# Mutations in a minibinder against an Actinomycetes response regulator receiver domain-containing protein

Target sequence: MCGVIRVLVVDDEPDVRDLIVRWLRRDGHDVLASGSGAGALAAVEQHGMPDVALLDVAMPGMDGITLLTELRRRDPGLAAMFVTALWTPADMNRIRETGADHLAKPFTVTVLGHAVRRLAPGAGQ

Starting binder sequence: SSFEVEIEIAFANLSSEEKKDFLYFVLFELKRRLRRLKKKGDNSEENREMIEIIKIMIEIVEFLLSQ

Predicted structure:
Amino acid sequence: MCGVIRVLVVDDEPDVRDLIVRWLRRDGHDVLASGSGAGALAAVEQHGMPDVALLDVAMPGMDGITLLTELRRRDPGLAAMFVTALWTPADMNRIRETGADHLAKPFTVTVLGHAVRRLAPGAGQ
Amino acid sequence: SSFEVEIEIAFANLSSEEKKDFLYFVLFELKRRLRRLKKKGDNSEENREMIEIIKIMIEIVEFLLSQ
């Protein structure tokens, strides 16, 4: 049986975060969620590194780009995707500089499912 | 409009529950954007027009959710 993917979801809006978590769990993924960058780092320390991280960019305090840098200090190969509202070219440029993929909000459950499977370790199976 | 067309395209092949979830997602993001625009305090005519557009989009989504 193909393995369960562990997904870290970080978004400061609880309603959006809860929706994404529900969708991922319906697809059979194991989900760790946080409302902040600092909370995400604490959760990873407690529960271990995810296979995939889905990170909001524009968050109070630690933004998603800084969070990705910190996570990759622990696992340089961490597969990640920014889930963000891309309304300016400047935001797009900042994301491009990280080398991580991005997915524009809002998106459907179908789009999310495909994106996570594409990023997951073993996607080439 | 482009907004309404984008919603119709996203609805393709979604179940009734998935359509409702997507509309809530759209609503949550519109409300977040409205809060951030208002907090920024930019009083330009362009910003005021954007706030009014977002308010209209919220009303449309709330109407669709009420169906």

All structures and binding outcomes described here are computational predictions, not measurements.

## Round 1: Glu18Tyr, Phe28Gln, Arg35His

For the Glu18Tyr/Phe28Gln/Arg35His variant, predicted binding is far worse than for the starting binder, the initial parent sequence. In the parent's second helix, Glu18 and Arg35 form salt bridges with target Arg26 and Glu13, respectively, and Phe28 rests against target Asp15 and Val16. Losing both charge pairs may contribute, but the variant cannot be placed reliably on the target.

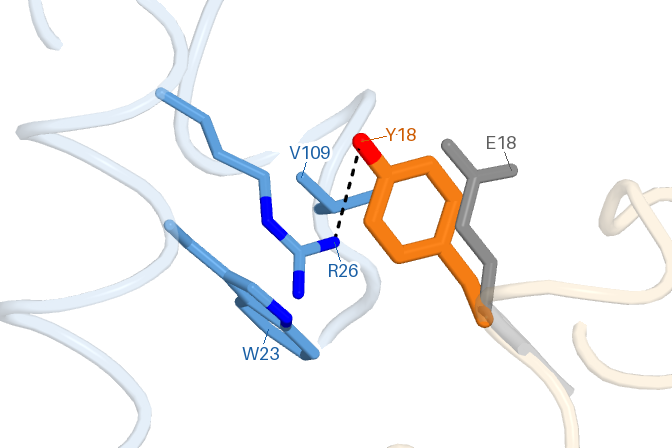
Glu18Tyr near target Trp23, Arg26 and Val109, with the old side chain gray, the new one orange and target residues blue. Throughout, dashed lines are the polar contacts of just the one model drawn; the text counts only contacts that most of the models share.

## Round 2: Phe25Leu, Arg35Val

Against the target, the Phe25Leu/Arg35Val variant is predicted to perform far worse than the parent sequence. Binder Phe25, on helix 2, occupies a largely hydrophobic patch formed by target Val16, Leu19, Trp23, Lys105, Pro106 and Phe107. Leucine probably fills it less well, and valine cannot replace the salt bridge to target Glu13. No dependable model of the complex emerges.

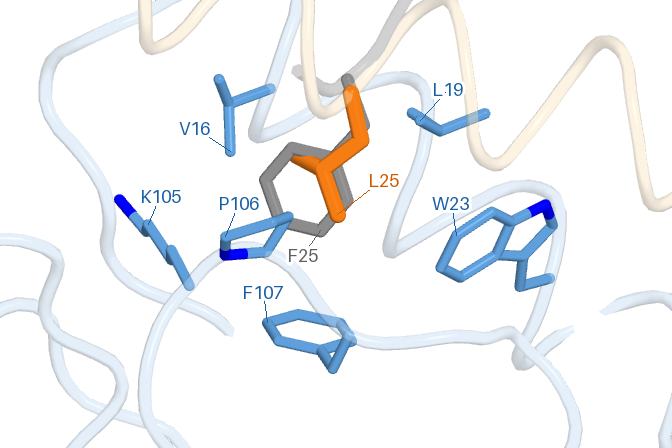
Phe25Leu among target Val16, Leu19, Trp23 and Phe107.

## Round 3: Phe28Val, Glu29Met

The predicted outcome of Phe28Val/Glu29Met is a gain in binding, and both mutations enter the parent sequence. Binder Val28 touches target Glu13 and Asp15 rather than Asp15 and Val16. Binder Glu29 pairs with target Lys105 but lies near target Asp11; methionine keeps contact with the lysine and plausibly relieves repulsion between the acids.

Nearby, binder Tyr24 gains a hydrogen bond to target Asp15, and binder Arg32 trades salt bridges with target Asp11 and Asp56 for one with Glu13. Neither mutation can be credited alone.

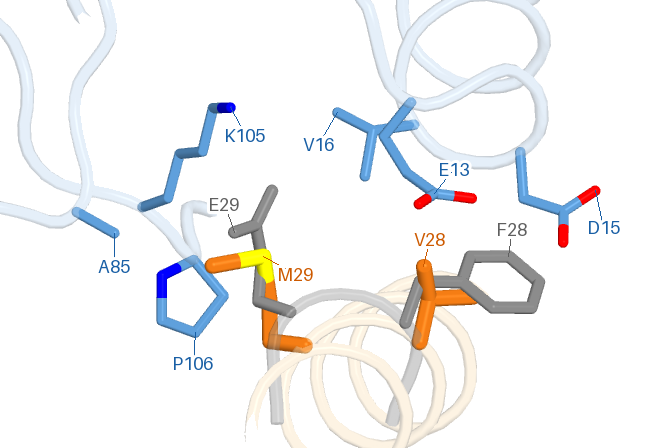
Glu29Met and Phe28Val near target Glu13, Asp15, Val16 and Lys105.

## Round 4: Phe22His, Tyr24Arg, Phe25Val

Of the parent sequence and the Phe22His/Tyr24Arg/Phe25Val variant, the better predicted binder is the parent, by far. Binder Phe22 lies against target Pro106, Phe107 and Thr108, adjoining the patch under binder Phe25. The variant's binding mode is unresolved, but replacing these rings and binder Tyr24 probably removes much of the nonpolar contact surface.

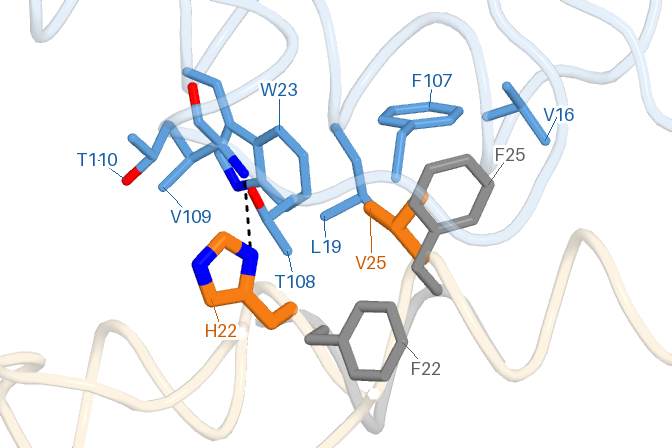
Phe25Val and Phe22His near target Val16, Leu19, Trp23, Phe107 and Thr108.

## Round 5: Phe11Met, Asp21Glu

For the Phe11Met/Asp21Glu variant, the modelled interface binds better, and both mutations are carried forward. Binder Glu21 preserves the aspartate's contacts with target Leu19 and Trp23, including a hydrogen bond to the latter, and its salt bridge to target Arg22. Being longer, it also reaches target Arg26, which now pairs with binder Glu17 in place of Glu18. This network may explain the gain, although binder position 11, on helix 1 and without persistent target contact, could act indirectly.

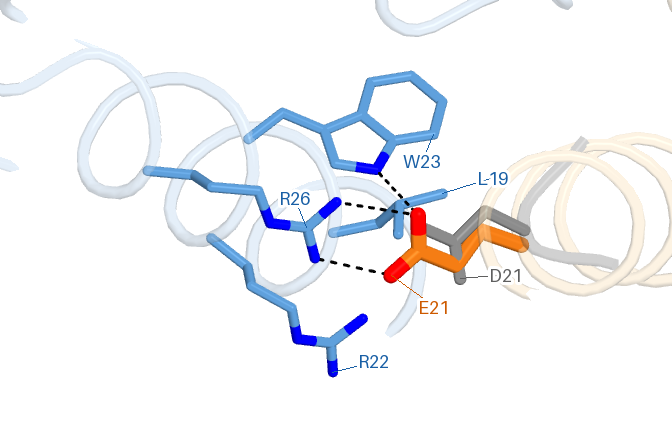
Asp21Glu with target Leu19, Arg22, Trp23 and Arg26.

## Round 6: Phe22Tyr, Phe25Met

The Phe22Tyr/Phe25Met variant is predicted to perform worse against the target than the parent sequence. Binder Tyr22 keeps the phenylalanine's partners, whereas Met25 loses target Lys105, and the bridge from binder Glu17 to target Arg26 disappears. A flexible methionine may cover the patch less fully than a ring.

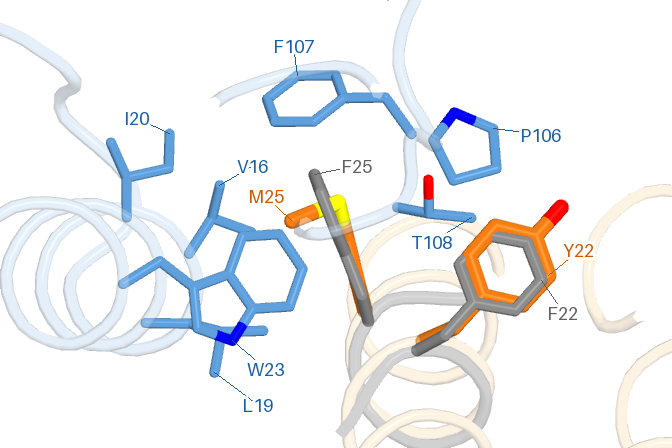
Phe25Met and Phe22Tyr near target Leu19, Trp23, Pro106, Phe107 and Thr108.

## Round 7: Glu21Arg, Tyr24Trp, Arg32Asp

The computed outcome of Glu21Arg/Tyr24Trp/Arg32Asp is a large loss of binding. No reliable bound arrangement is found. In the parent's geometry, binder Arg21 would face target Arg22 and Arg26, and binder Asp32 would face target Asp12 and Glu13, suggesting repulsion at both sites. Tryptophan also adds bulk beside target Asp15.

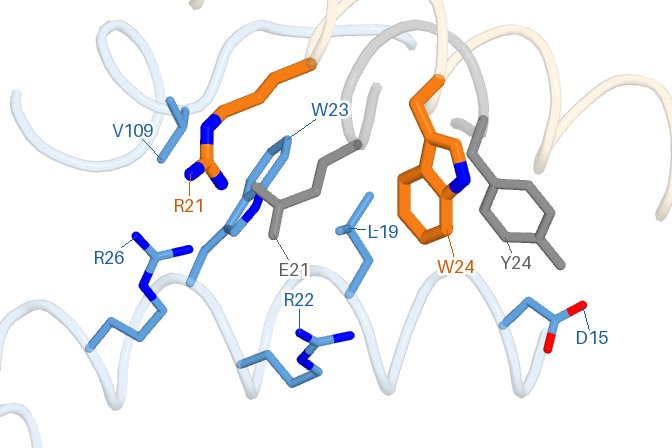
Glu21Arg and Tyr24Trp near target Asp15, Arg22, Trp23 and Arg26.

## Round 8: Glu21Trp, Tyr24Phe

Between the parent sequence and the Glu21Trp/Tyr24Phe variant, the better predicted binder is the parent. Binder Trp21 hydrogen-bonds to the backbone of target Leu19 and extends to target Phe107, Thr108, Val109 and Leu112, but forfeits the salt bridges. Binder Phe24 shifts from target Asp15 to Leu19, and binder Phe25 loses target Trp23. The broader packing apparently does not repay these losses.

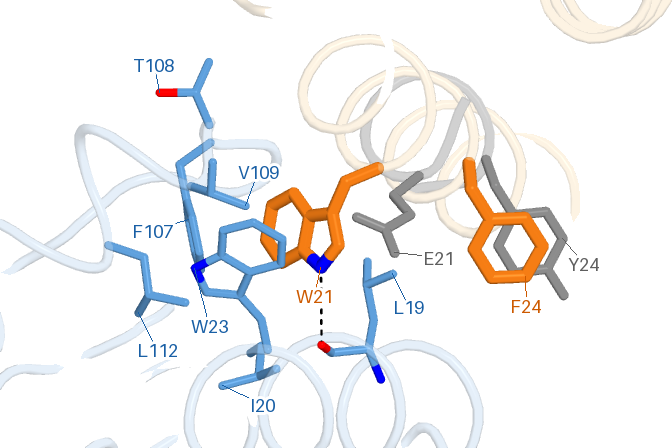
Glu21Trp and Tyr24Phe near target Leu19, Trp23, Phe107, Val109 and Leu112.

## Round 9: Glu21Asp, Val26Leu, Met29Tyr

For the Glu21Asp/Val26Leu/Met29Tyr variant, computed binding is far worse than for the parent sequence. Binder Asp21 no longer reaches target Arg26, which regains binder Glu18. Binder Leu26 still meets target Pro106, and binder Tyr29 adds target Ala85 to the methionine's partners, Lys105 and Pro106. The shorter acid or extra bulk may matter, but these contacts do not explain so large a loss.

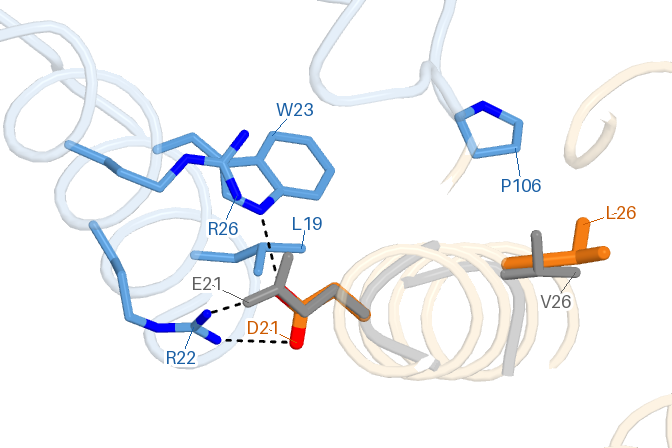
Glu21Asp and Val26Leu near target Arg22, Trp23, Arg26 and Pro106.

## Round 10: Phe22Tyr, Tyr24Phe, Met57Gln

Against the target, the Phe22Tyr/Tyr24Phe/Met57Gln variant is predicted to outperform the parent sequence, and replaces it. Binder Tyr22 retains target Pro106, Phe107 and Thr108. Binder Phe24 stays against target Asp15 without the hydrogen bond, while position 57, on helix 3, makes no lasting target contact before or after. The contacts do not account for the gain. Both aromatic swaps also occur in rounds 6 and 8, one in each, suggesting that their companion mutations drive those losses.

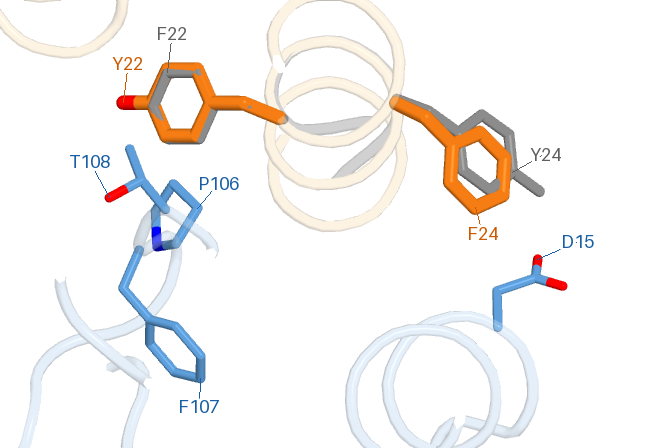
Phe22Tyr and Tyr24Phe with target Asp15, Pro106, Phe107 and Thr108.

## Round 11: Glu18Met, Tyr22Val

The expected outcome of Glu18Met/Tyr22Val is a large loss of binding. Binder Met18 touches target Val109 just as glutamate does, but Val22 gives up target Pro106 and Phe107, meeting only Trp23 and Thr108. Binder Leu14 also loses target Thr108, and binder Val28 loses target Asp15. A ring at position 22 probably helps seat the helix against the target loop.

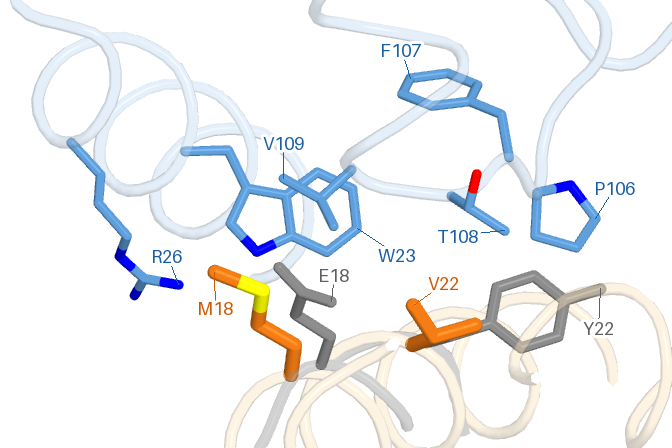
Tyr22Val and Glu18Met near target Trp23, Pro106, Phe107, Thr108 and Val109.

## Round 12: Ala10Glu, Glu21Arg

Of the parent sequence and the Ala10Glu/Glu21Arg variant, the parent is predicted to bind far better. Binder position 10 only grazes target Thr108 with either residue. Binder Arg21 keeps contact with target Leu19 and Trp23 but loses the salt bridges and brings positive charge beside target Arg22, the likelier source of the loss.

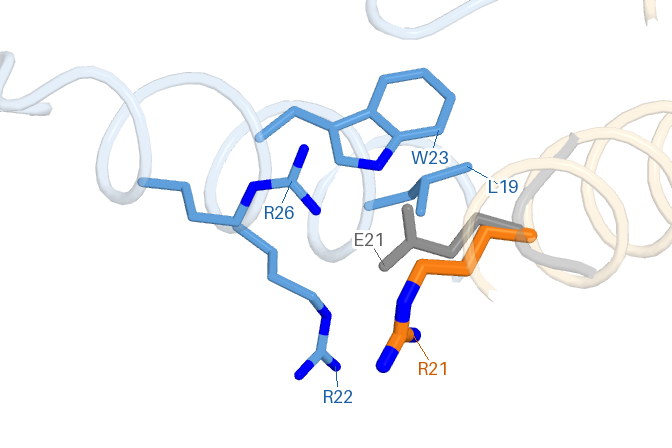
Glu21Arg with target Leu19, Arg22, Trp23 and Arg26.

## Round 13: Glu21Tyr, Arg32Ser

For the Glu21Tyr/Arg32Ser variant, the modelled interface binds far worse than the parent's. Binder Tyr21 retains only target Trp23, and Ser32 offers a hydrogen bond to target Glu13 in place of salt bridges to Asp12 and Glu13. Binder Met29 also leaves target Pro106. Removing these charges appears costly even without reversing them.

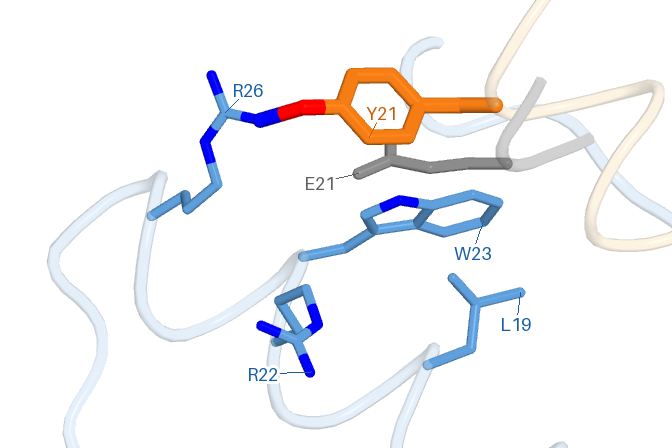
Glu21Tyr with target Leu19, Arg22, Trp23 and Arg26.

## Round 14: Glu21Leu, Arg32His

The Glu21Leu/Arg32His variant is expected to perform far worse against the target than the parent sequence. Binder Leu21 preserves packing with target Leu19 and Trp23 but none of the polar interactions, and His32 scarcely reaches target Glu13. Nonpolar contact seems a poor substitute for the charge pairs.

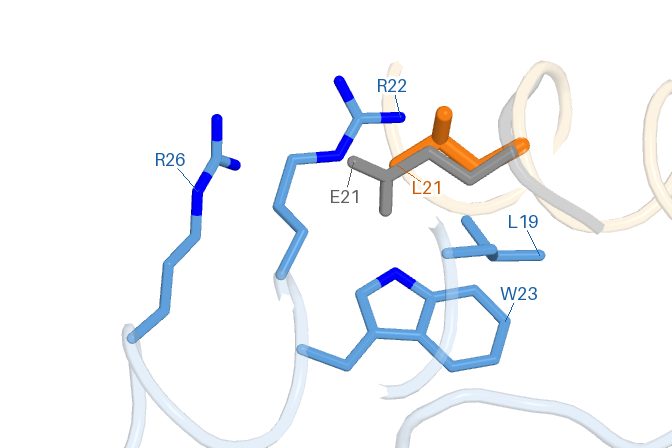
Glu21Leu with target Leu19, Arg22, Trp23 and Arg26.

## Round 15: Glu21Arg, Phe25His

The predicted outcome of Glu21Arg/Phe25His is a large loss of binding. The variant's position on the target is uncertain. Binder Arg21 would presumably repel the target's arginines, while His25 would put a smaller, more polar ring on the hydrophobic patch.

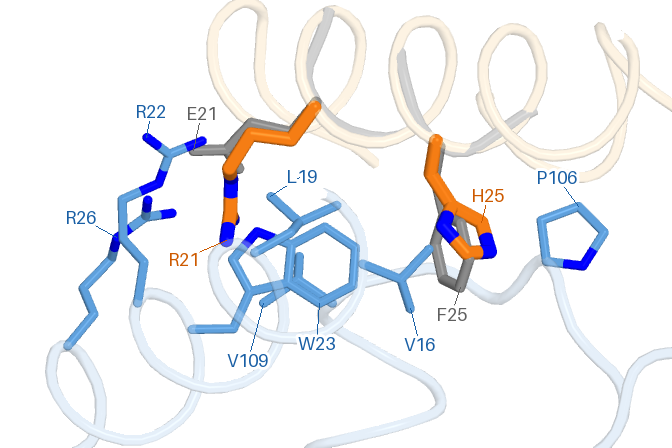
Phe25His and Glu21Arg, superimposed on the parent's pose, near target Val16, Leu19, Arg22, Trp23 and Arg26.

## Round 16: Glu17Arg, Phe25Leu

Between the parent sequence and the Glu17Arg/Phe25Leu variant, predicted binding strongly favors the parent. Binder Arg17 lies against target Arg26, turning a salt bridge into a meeting of like charges. Binder Leu25 loses target Leu19, Trp23 and Lys105, and binder Met29 loses target Pro106. Repulsion and reduced packing may both contribute.

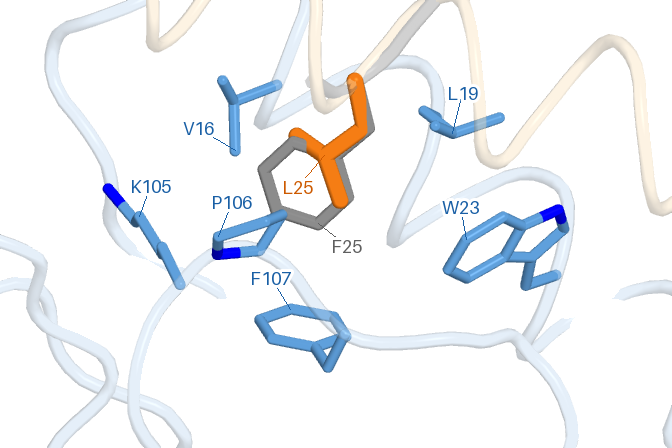
Phe25Leu among target Val16, Leu19, Trp23, Lys105, Pro106 and Phe107.

## Round 17: Glu59Ala, Val61Thr

For the Glu59Ala/Val61Thr variant, predicted binding is essentially unchanged, and the parent sequence is kept. Both positions lie on binder helix 3 and make no consistent target contact in either form, which probably explains the tolerance.

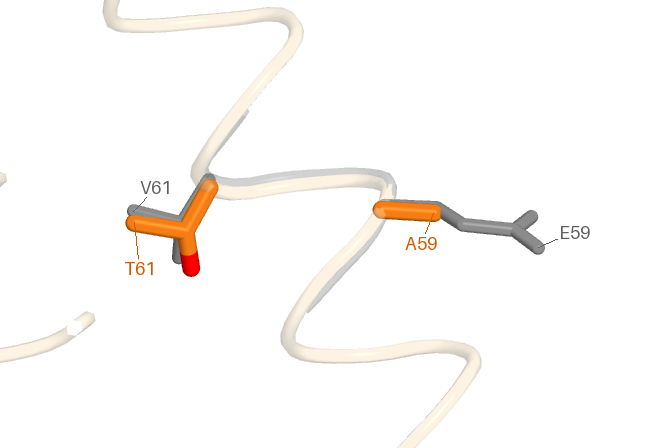
Glu59Ala and Val61Thr, with no target residue near enough to be drawn.

## Retained mutations

The best design arises in round 10 and is predicted to bind far better than the starting binder, with a confidently modelled interface. It carries Phe11Met, Asp21Glu, Phe22Tyr, Tyr24Phe, Phe28Val, Glu29Met and Met57Gln.

Final binder sequence: SSFEVEIEIAMANLSSEEKKEYLFFVLVMLKRRLRRLKKKGDNSEENREMIEIIKIQIEIVEFLLSQ

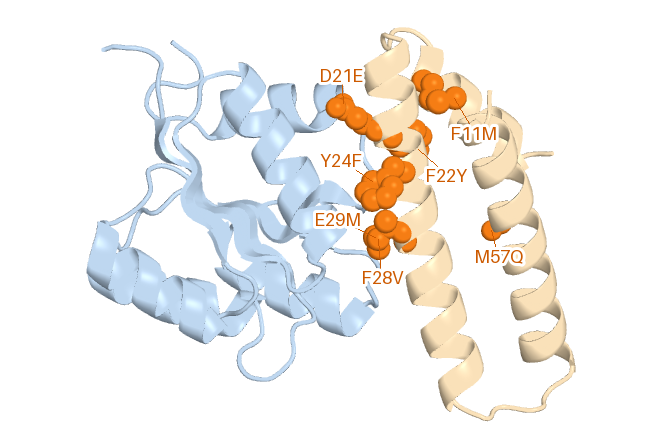
The final complex, with the target pale blue, the binder pale orange and side chains that differ from the start as orange spheres.

The predictions favor a binder helix with an aromatic center flanked by charges complementary to the target, although every round combines mutations, so individual preferences are inferred. At the center, binder Phe25 covers the patch around target Val16, Leu19, Trp23 and Phe107, and tyrosine or phenylalanine at 22 meets the target's Pro106–Thr108 loop. On one side, binder Glu21 bridges target Arg22 and Arg26, supported by binder Glu17. On the other, binder Arg32 pairs with target Asp12 and Glu13. Uncharged binder Phe24, Val26, Val28 and Met29 supply the surrounding packing.

The predictions disfavor smaller or more polar replacements for binder Phe25, losing the ring at 22, and probably an acid at 29 near target Asp11. They also disfavor positive charge at binder 17 or 21, and removing the charges at 21 and 32, even where hydrophobic contact is preserved.